Scientist: What surface does this minibinder cover? The target is an RNA polymerase sigma subunit from Actinomycetota, possibly just one domain of it.

Target: MREREERVTELFRRHADDIHAYATWRVGRQDAPDVVGEVFLVAWRSLDRIRAGEERGWLFGVARNVVLARHRQSAASTALEERMVTLSAGETGPDRLADDVALRDQVRRALDALGERDREVLVTATWFDLSPAEAARVLGVSRPTFAVRLHRARSRFRAAYQVVAHADDEATSPIRGPLAV

Starting binder: MSLFEKYFVIHLLAQFGDEKAAEKAARFLRSMSREERRIILKALRKFLDNHGQDNESFRKFIEEEEEEFNQ

Computed backbone of the complex, before any changes:
């Protein structure tokens, strides 16, 4: 009990500022404390599963999962919420937000065309603060397996994005090409 | 759109997309505030330094966008 409490307290002292900065970067200052709290709740419950010397990668893996779960919950309600948000969208700049939303939506649709494993590999692979070894550990695979899965996910994402972007270009263009006369 | 979502979109398009995707990523990055651009470019540079480069187009993307930012 006391040894567990001391270990979690030390993890908090060493990493809370970094996790908070990460959370602020990912979800904004207002929501960041909730992410930090959830990360350290998970750490408390799962302390026995954290290998010595791998605590940082583990904590950031938990933080990633917390952020992703929040995004999935938002995405699950987003079909309904986006219809409602369109009616009440007044918090952001008009023109640049529309372009940002369209591009985000294209990437989301391309990712939705992938299986869950491929999505997780891509998200983990873009994580600037994890080494390849740490990324593989977050996913629970060997480094060679991570490399193979990343290669596959990357190819599938590229193909899916090309389909989505091409479809959107045709939908927004009055006439395709120089004139299909 | 959170700062990480912006970084993630740009990173996926620049590293894993085709050249048209990278051009969209560049336009998106240039449409952001100077502070957001600085933070995202720093994160992309850190990623490149930590993971090595198997994609010369991605390296060139980062170099071009850093040059544009510093002008």
């Amino acid at each position: 009990m006391r040894e567990r409490e001391e270990r979690v307290t030390e993890l908090f002292r060493r990493h809370a500022d970094d996790i908070h900065a990460y959370a602020t970067w990912r979800v904004g200052r207002q929501d960041a404390p909730d992410v930090v709290g959830e990360v350290f709740l998970v750490a408390w419950r799962s302390l026995d599963r954290i290998r010595a010397g791998e605590e940082r990668g583990w904590l950031f893996g938990v933080a990633r999962n917390v952020v992703l779960a929040r995004h999935r919950q938002s995405a699950a309600s987003t079909a309904l919420e986006e219809r409602m948000v369109t009616l009440s969208a007044g918090e952001t700049g008009p023109d640049r937000l529309a372009d940002d939303v369209a591009l985000r939506d294209q990437v989301r649709r391309a990712l939705d065309a992938l299986g869950e494993r491929d999505r997780e590999v891509l998200v983990t692979a873009t994580w600037f603060d994890l080494s390849p070894a740490e990324a593989a550990r977050v996913l629970g695979v060997s480094r060679p397996t991570f490399a193979v899965r990343l290669h596959r996910a990357r190819s599938r994402f590229r193909a899916a994005y090309q389909v989505v972007a091409h479809a959107d270009d045709e939908a927004t263009s009055p006439i395709r090409g120089p004139l299909a006369v | 759109m959170s700062l990480f979502e912006k970084y993630f979109v740009i990173h996926l398009l620049a590293q894993f997309g085709d050249e048209k995707a990278a051009e969209k990523a560049a336009r998106f990055l240039r449409s952001m505030s100077r502070e957001e651009r600085r933070i995202i470019l720093k994160a992309l540079r850190k990623f490149l330094d930590n993971h090595g480069q198997d994609n010369e187009s991605f390296r060139k993307f980062i170099e071009e966008e850093e040059e544009e930012f510093n002008q």

Colleague: A mostly helical face, with nonpolar side chains bordered by charged ones. The binder lays its first helix across it, with the other two helices touching on either side. All structures and binding changes here are computed by a model, not measured.

Scientist: The first round is L13W/F47L. Binder L13 rests on target L103, V107 and Y161, and binder F47 on target A125, T126 and F128. What happens?

Colleague: Computed binding drops sharply, and the model cannot place the binder reliably. Tryptophan may be too bulky or leucine too small, but the two effects can't be separated.

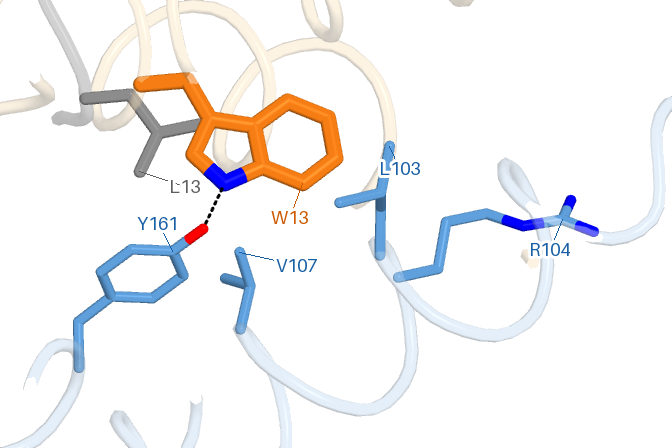
L13W near target L103, V107 and Y161, with the old side chain gray, the new one orange and target residues blue. In every panel, a dashed line is a polar contact in that particular model; only those that persist from model to model count as bonds in the text.

Scientist: What about F8L/A43E? F8 sits against target L111, V123 and T126, and A43 against target F128.

Colleague: Predicted binding is about the same, so the starting design remains the current lead. L8 touches target W25 and T126, and E43 still meets F128. A smaller nonpolar side chain seems acceptable at position 8.

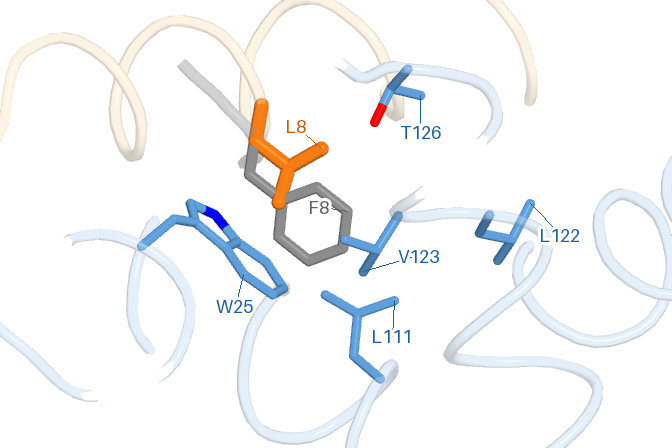
F8L with target W25, L111, V123 and T126.

Scientist: Binder Y7 hydrogen-bonds to the backbone of target T126 and leans on T126 and F128. How does Y7F fare?

Colleague: Computed binding hardly moves. F7 only grazes T126, which binder F16 now also touches. The hydroxyl appears dispensable.

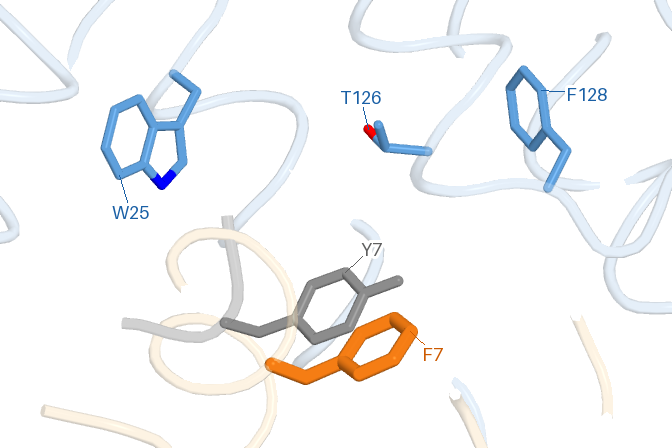
Y7F with target W25, T126 and F128.

Scientist: And K24I? That lysine lies along target L103 and hydrogen-bonds to target Y161.

Colleague: It is predicted to weaken binding. Isoleucine keeps the L103 contact but cannot form the bond, and binder F47 loses target T126. Lysine's flexible chain and charged tip may suit this spot better than a branched hydrocarbon.

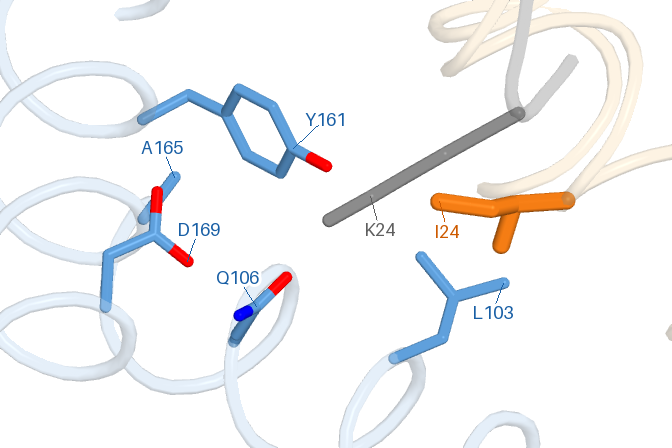
K24I with target L103, Q106 and Y161.

Scientist: Take F8Y/F16H. F8 contacts target L111, V123 and T126. F16 contacts target L122, R154 and F157, and its backbone bonds to target R158.

Colleague: The pair is predicted to destabilize the complex severely, leaving no trustworthy pose. Both substitutions bring polar atoms to largely nonpolar surroundings, which could be costly, though either might be responsible.

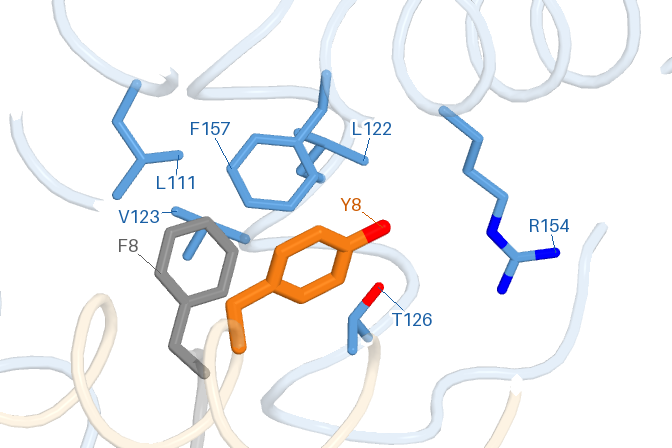
F8Y with target L111, V123 and T126.

Scientist: N55M changes a binder loop residue that has no consistent contact with the target. What does it do?

Colleague: Computed binding goes up, and this becomes the current lead. M55 merely brushes target R154, while binder E5 gains target A21 and binder V9 gains target W25. The binder may settle differently, but the contacts at 55 don't explain the gain.

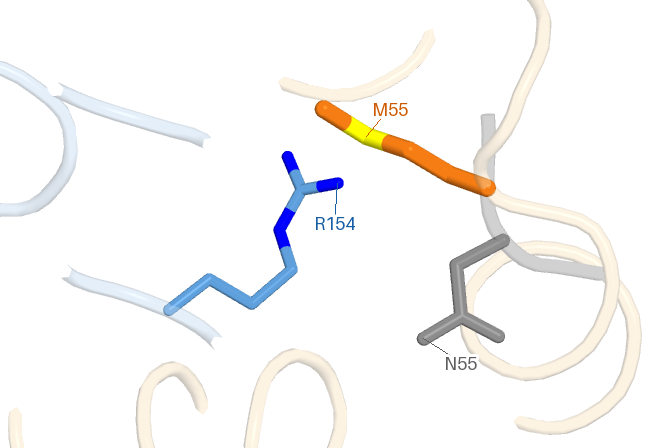
N55M with target R154.

Scientist: On that background, what about F4M/L12Y? F4 touches target D18 and W127, and L12 touches target L111 and F157.

Colleague: This is predicted to diminish binding. M4 meets target A21 and W127, and Y12 adds target V107 and T126, but the recent E5 and V9 contacts vanish. A rigid ring with a hydroxyl may fit this nonpolar patch poorly, although M4 could share the blame.

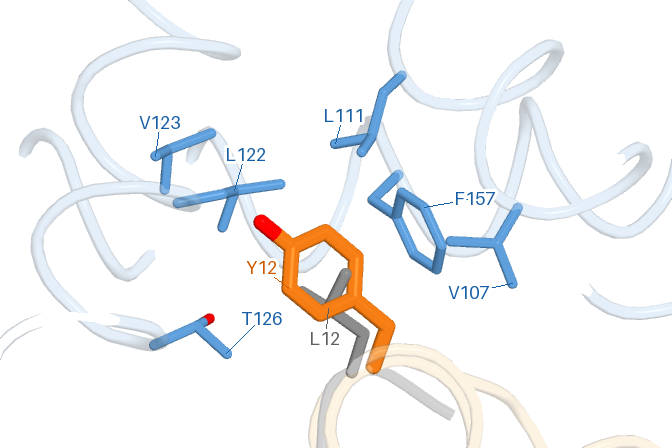
L12Y with target V107, L111, T126 and F157.

Scientist: And F4Q/L12M, replacing the same two residues with the same contacts?

Colleague: That pair is predicted to strengthen binding and is carried forward. Q4 stays against target W127 and hydrogen-bonds to its backbone, while M12 reaches target V107, L122, T126 and F157. Binder E5 loses target A21. The new bond and methionine's pliable chain plausibly help, but neither is tested alone.

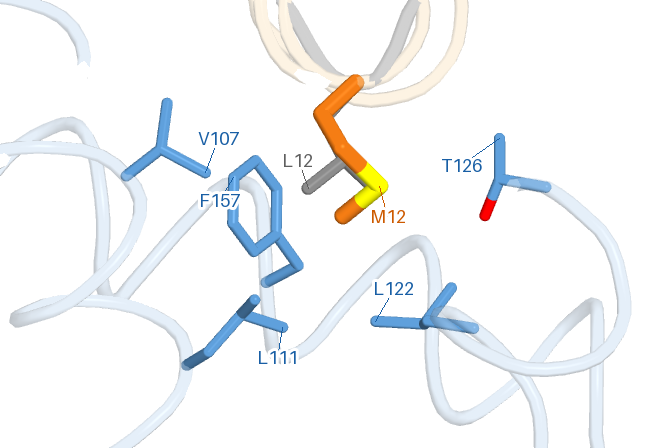
L12M with target V107, L122, T126 and F157.

Scientist: Now E5R/F8Y. In the current lead, E5 hydrogen-bonds to target W25 and forms a salt bridge with target R104. F8 nestles among target W25, L111, V123, T126 and W127.

Colleague: Computed binding goes down steeply. R5 touches only W127, Y8 loses W25 and T126, and binder Q4 loses its hydrogen bond. The charge reversal probably brings repulsion from R104, and tyrosine at 8 again accompanies a large loss.

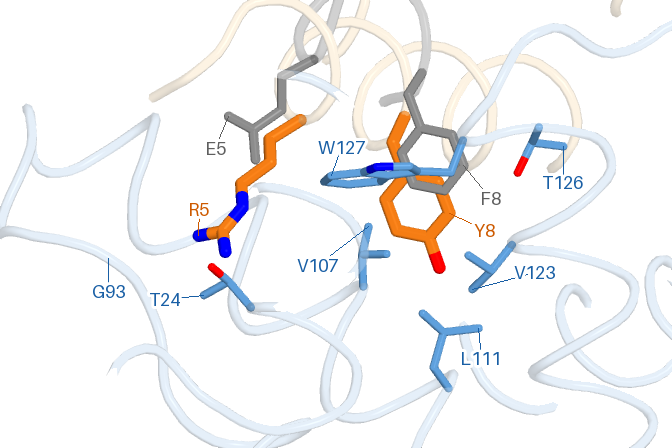
F8Y and E5R with target V107, L111, V123 and W127.

Scientist: How about F8E/D18G? F8 has those same neighbors, and binder D18 lies against target R158 and Q162, hydrogen-bonding to the latter.

Colleague: These are predicted to weaken binding greatly. E8 retains only target W127, and G18 scarcely reaches R158. Binder Q4 lets go of W127 and E5 loses its bond to target W25, though F47 regains target T126. A charge in the nonpolar pocket is a likely cause, but removing the aspartate may also matter.

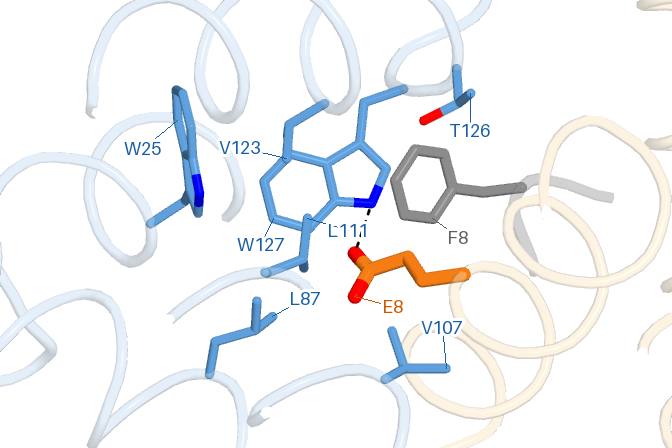
F8E with target W25, L111, V123 and W127.

Scientist: Next is F16V/K46R. F16 covers target L122, L150, R154 and F157, and K46 forms a salt bridge with target D129.

Colleague: The combination is predicted to boost binding, making it the current lead. V16 sits on target F157 and Y161, and R46 keeps the bridge. Binder H11 now hydrogen-bonds to target R154, Y7 reaches target T126 and F8 reaches target V107, while binder A21 leaves Y161. Removing the ring may let the helix seat better, though arginine could contribute too.

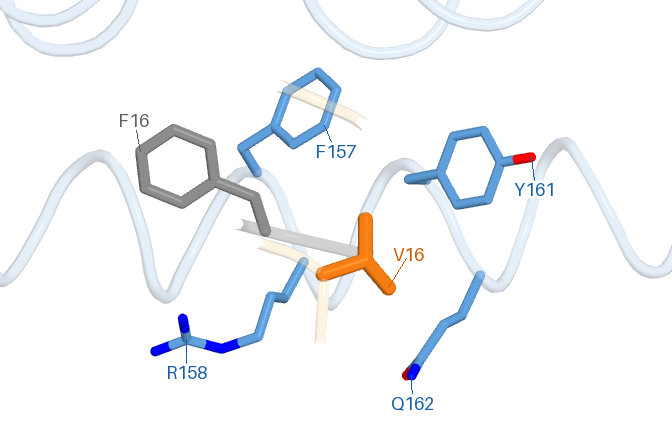
F16V with target F157, R158, Y161 and Q162, the old binder laid onto the new pose.

Scientist: Binder V9 touches target L103 and R104. What does V9T do?

Colleague: It leaves computed binding essentially unchanged. T9 keeps only L103, and binder D54 forms a salt bridge with target R154. Threonine's valine-like shape may be enough here.

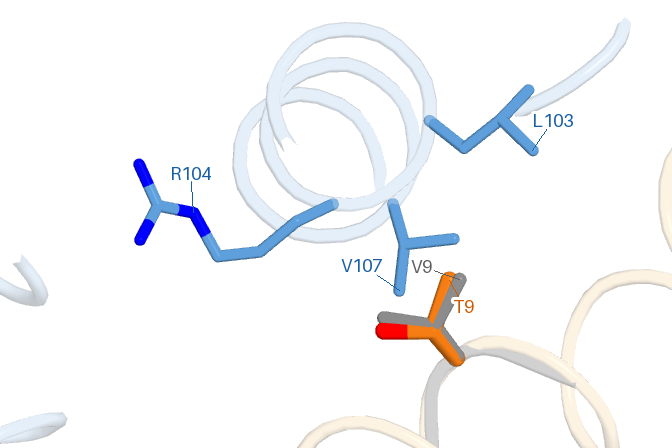
V9T with target L103, R104 and V107.

Scientist: And L13T/V16A? L13 contacts target L103, V107 and Y161, and V16 contacts target F157 and Y161.

Colleague: There is little predicted change. T13 loses V107 and A16 loses F157. Binder F8 and F28 also shed contacts, and K24 loses its hydrogen bond. However, the binder backbone at 16 and 17 bonds to target Q162, and binder D18 and A21 meet Y161, which may compensate.

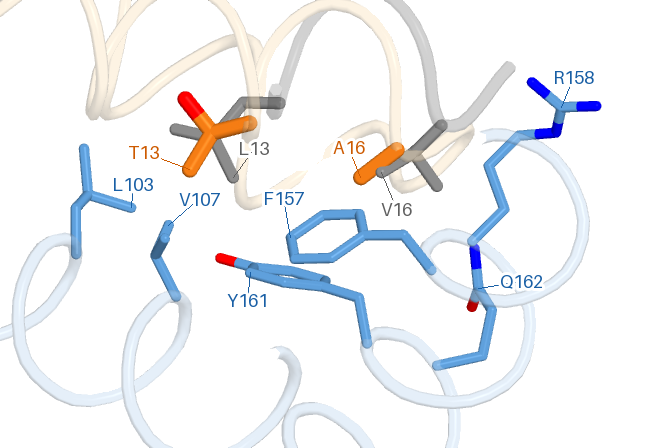
V16A and L13T with target L103, V107, F157, Y161 and Q162.

Scientist: What of L13M/K20L? L13 has those three partners, and K20 makes a salt bridge with target D169.

Colleague: Computed binding holds level. M13 keeps target L103 and V107, L20 makes no lasting contact, and binder A21 meets target Y161. The bridge seems optional. K24 again loses its bond to Y161, so that bond alone probably doesn't explain the K24I result.

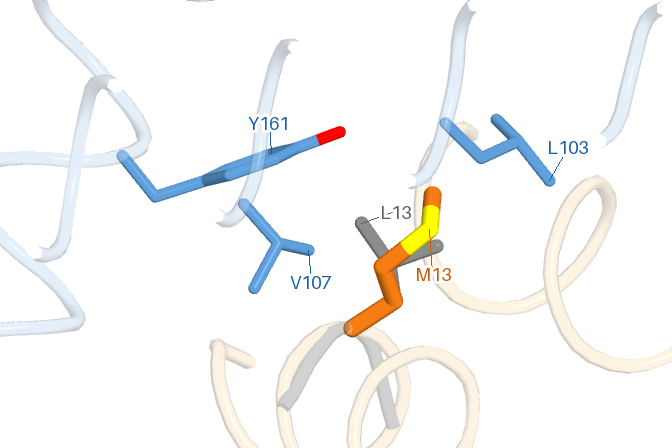
L13M with target L103, V107 and Y161.

Scientist: Then L13I/R27K? It replaces the same leucine, plus an arginine with no regular target partner.

Colleague: The complex is predicted to be about equally stable. I13 preserves all three of leucine's contacts, as suits a similar side chain, and K27 forms a salt bridge with target D99 to no evident benefit.

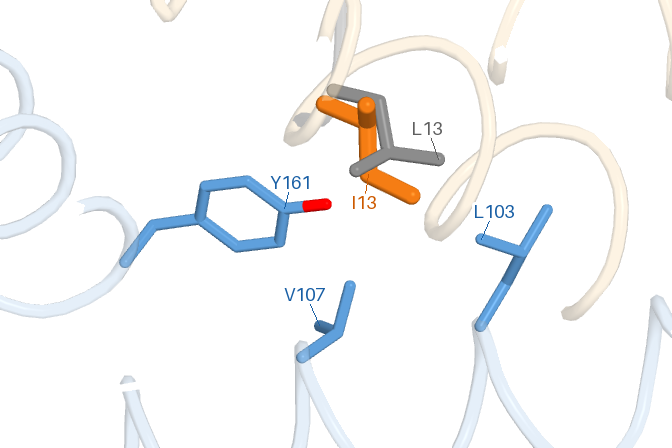
L13I with target L103, V107 and Y161.

Scientist: And R27K alone, starting from that uninvolved arginine?

Colleague: Predicted binding is much the same. This time K27 finds no steady partner, so the D99 bridge looks unreliable.

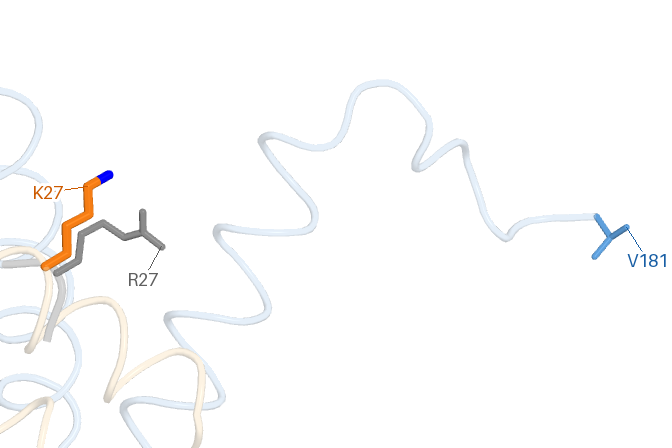
R27K with target V181.

Scientist: What about K20S/F47W? K20 pairs with target D169, and F47 rests on target A125, T126 and R154.

Colleague: Computed binding stays roughly where it is. S20 loses the bridge, while W47 keeps those three contacts and adds target L150. Binder V9 gains target W25, but N50 loses target P132 and H51 loses L150. The larger ring seems to trade contacts with its neighbors.

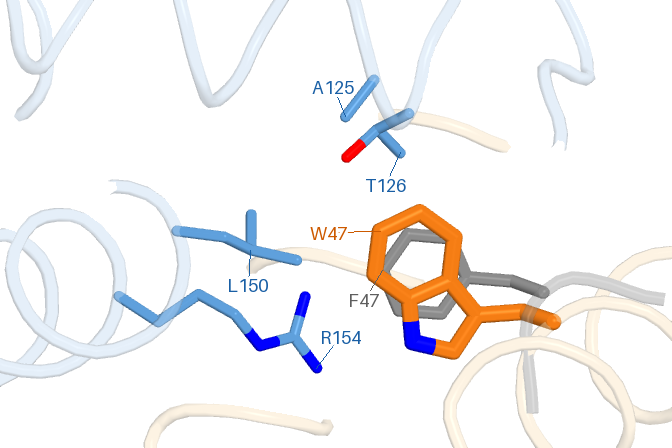
F47W with target A125, T126, L150 and R154.

Scientist: So which design is best overall?

Colleague: The one carrying F4Q/L12M/F16V/K46R/N55M. Its modelled interface is confident, and it is predicted to bind far more strongly than the start.

Final binder: MSLQEKYFVIHMLAQVGDEKAAEKAARFLRSMSREERRIILKALRRFLDNHGQDMESFRKFIEEEEEEFNQ

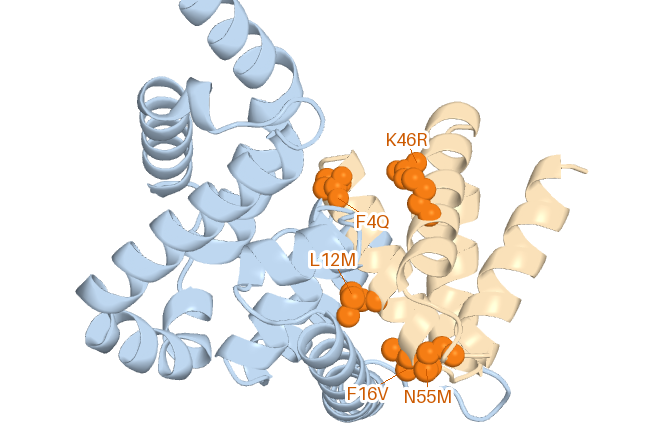
The whole final complex, with the target pale blue, the binder pale orange and the side chains that differ from the start as orange spheres.

Scientist: What does this target want from a binder?

Colleague: The predictions favor a nonpolar core on the first helix, facing target L103, V107, L111, L122, V123 and F157. That means phenylalanine at binder position 8, where leucine also passes in the starting design, methionine at 12, a moderate side chain at 13 and a small one at 16. On the third helix, an aromatic ring at 47 covers target A125 and T126.

Around that core, they favor Q4 bonding to the backbone of target W127, an acid at 5 facing target R104, lysine at 24 and a positive charge at 46 beside target D129. Methionine at 55 helps for unclear reasons, while positions 20 and 27 appear forgiving.

Avoid isoleucine at 24. Be wary of tyrosine or glutamate at 8, arginine at 5, tyrosine at 12, tryptophan at 13 and histidine at 16, remembering that each of those predicted losses involves a second substitution.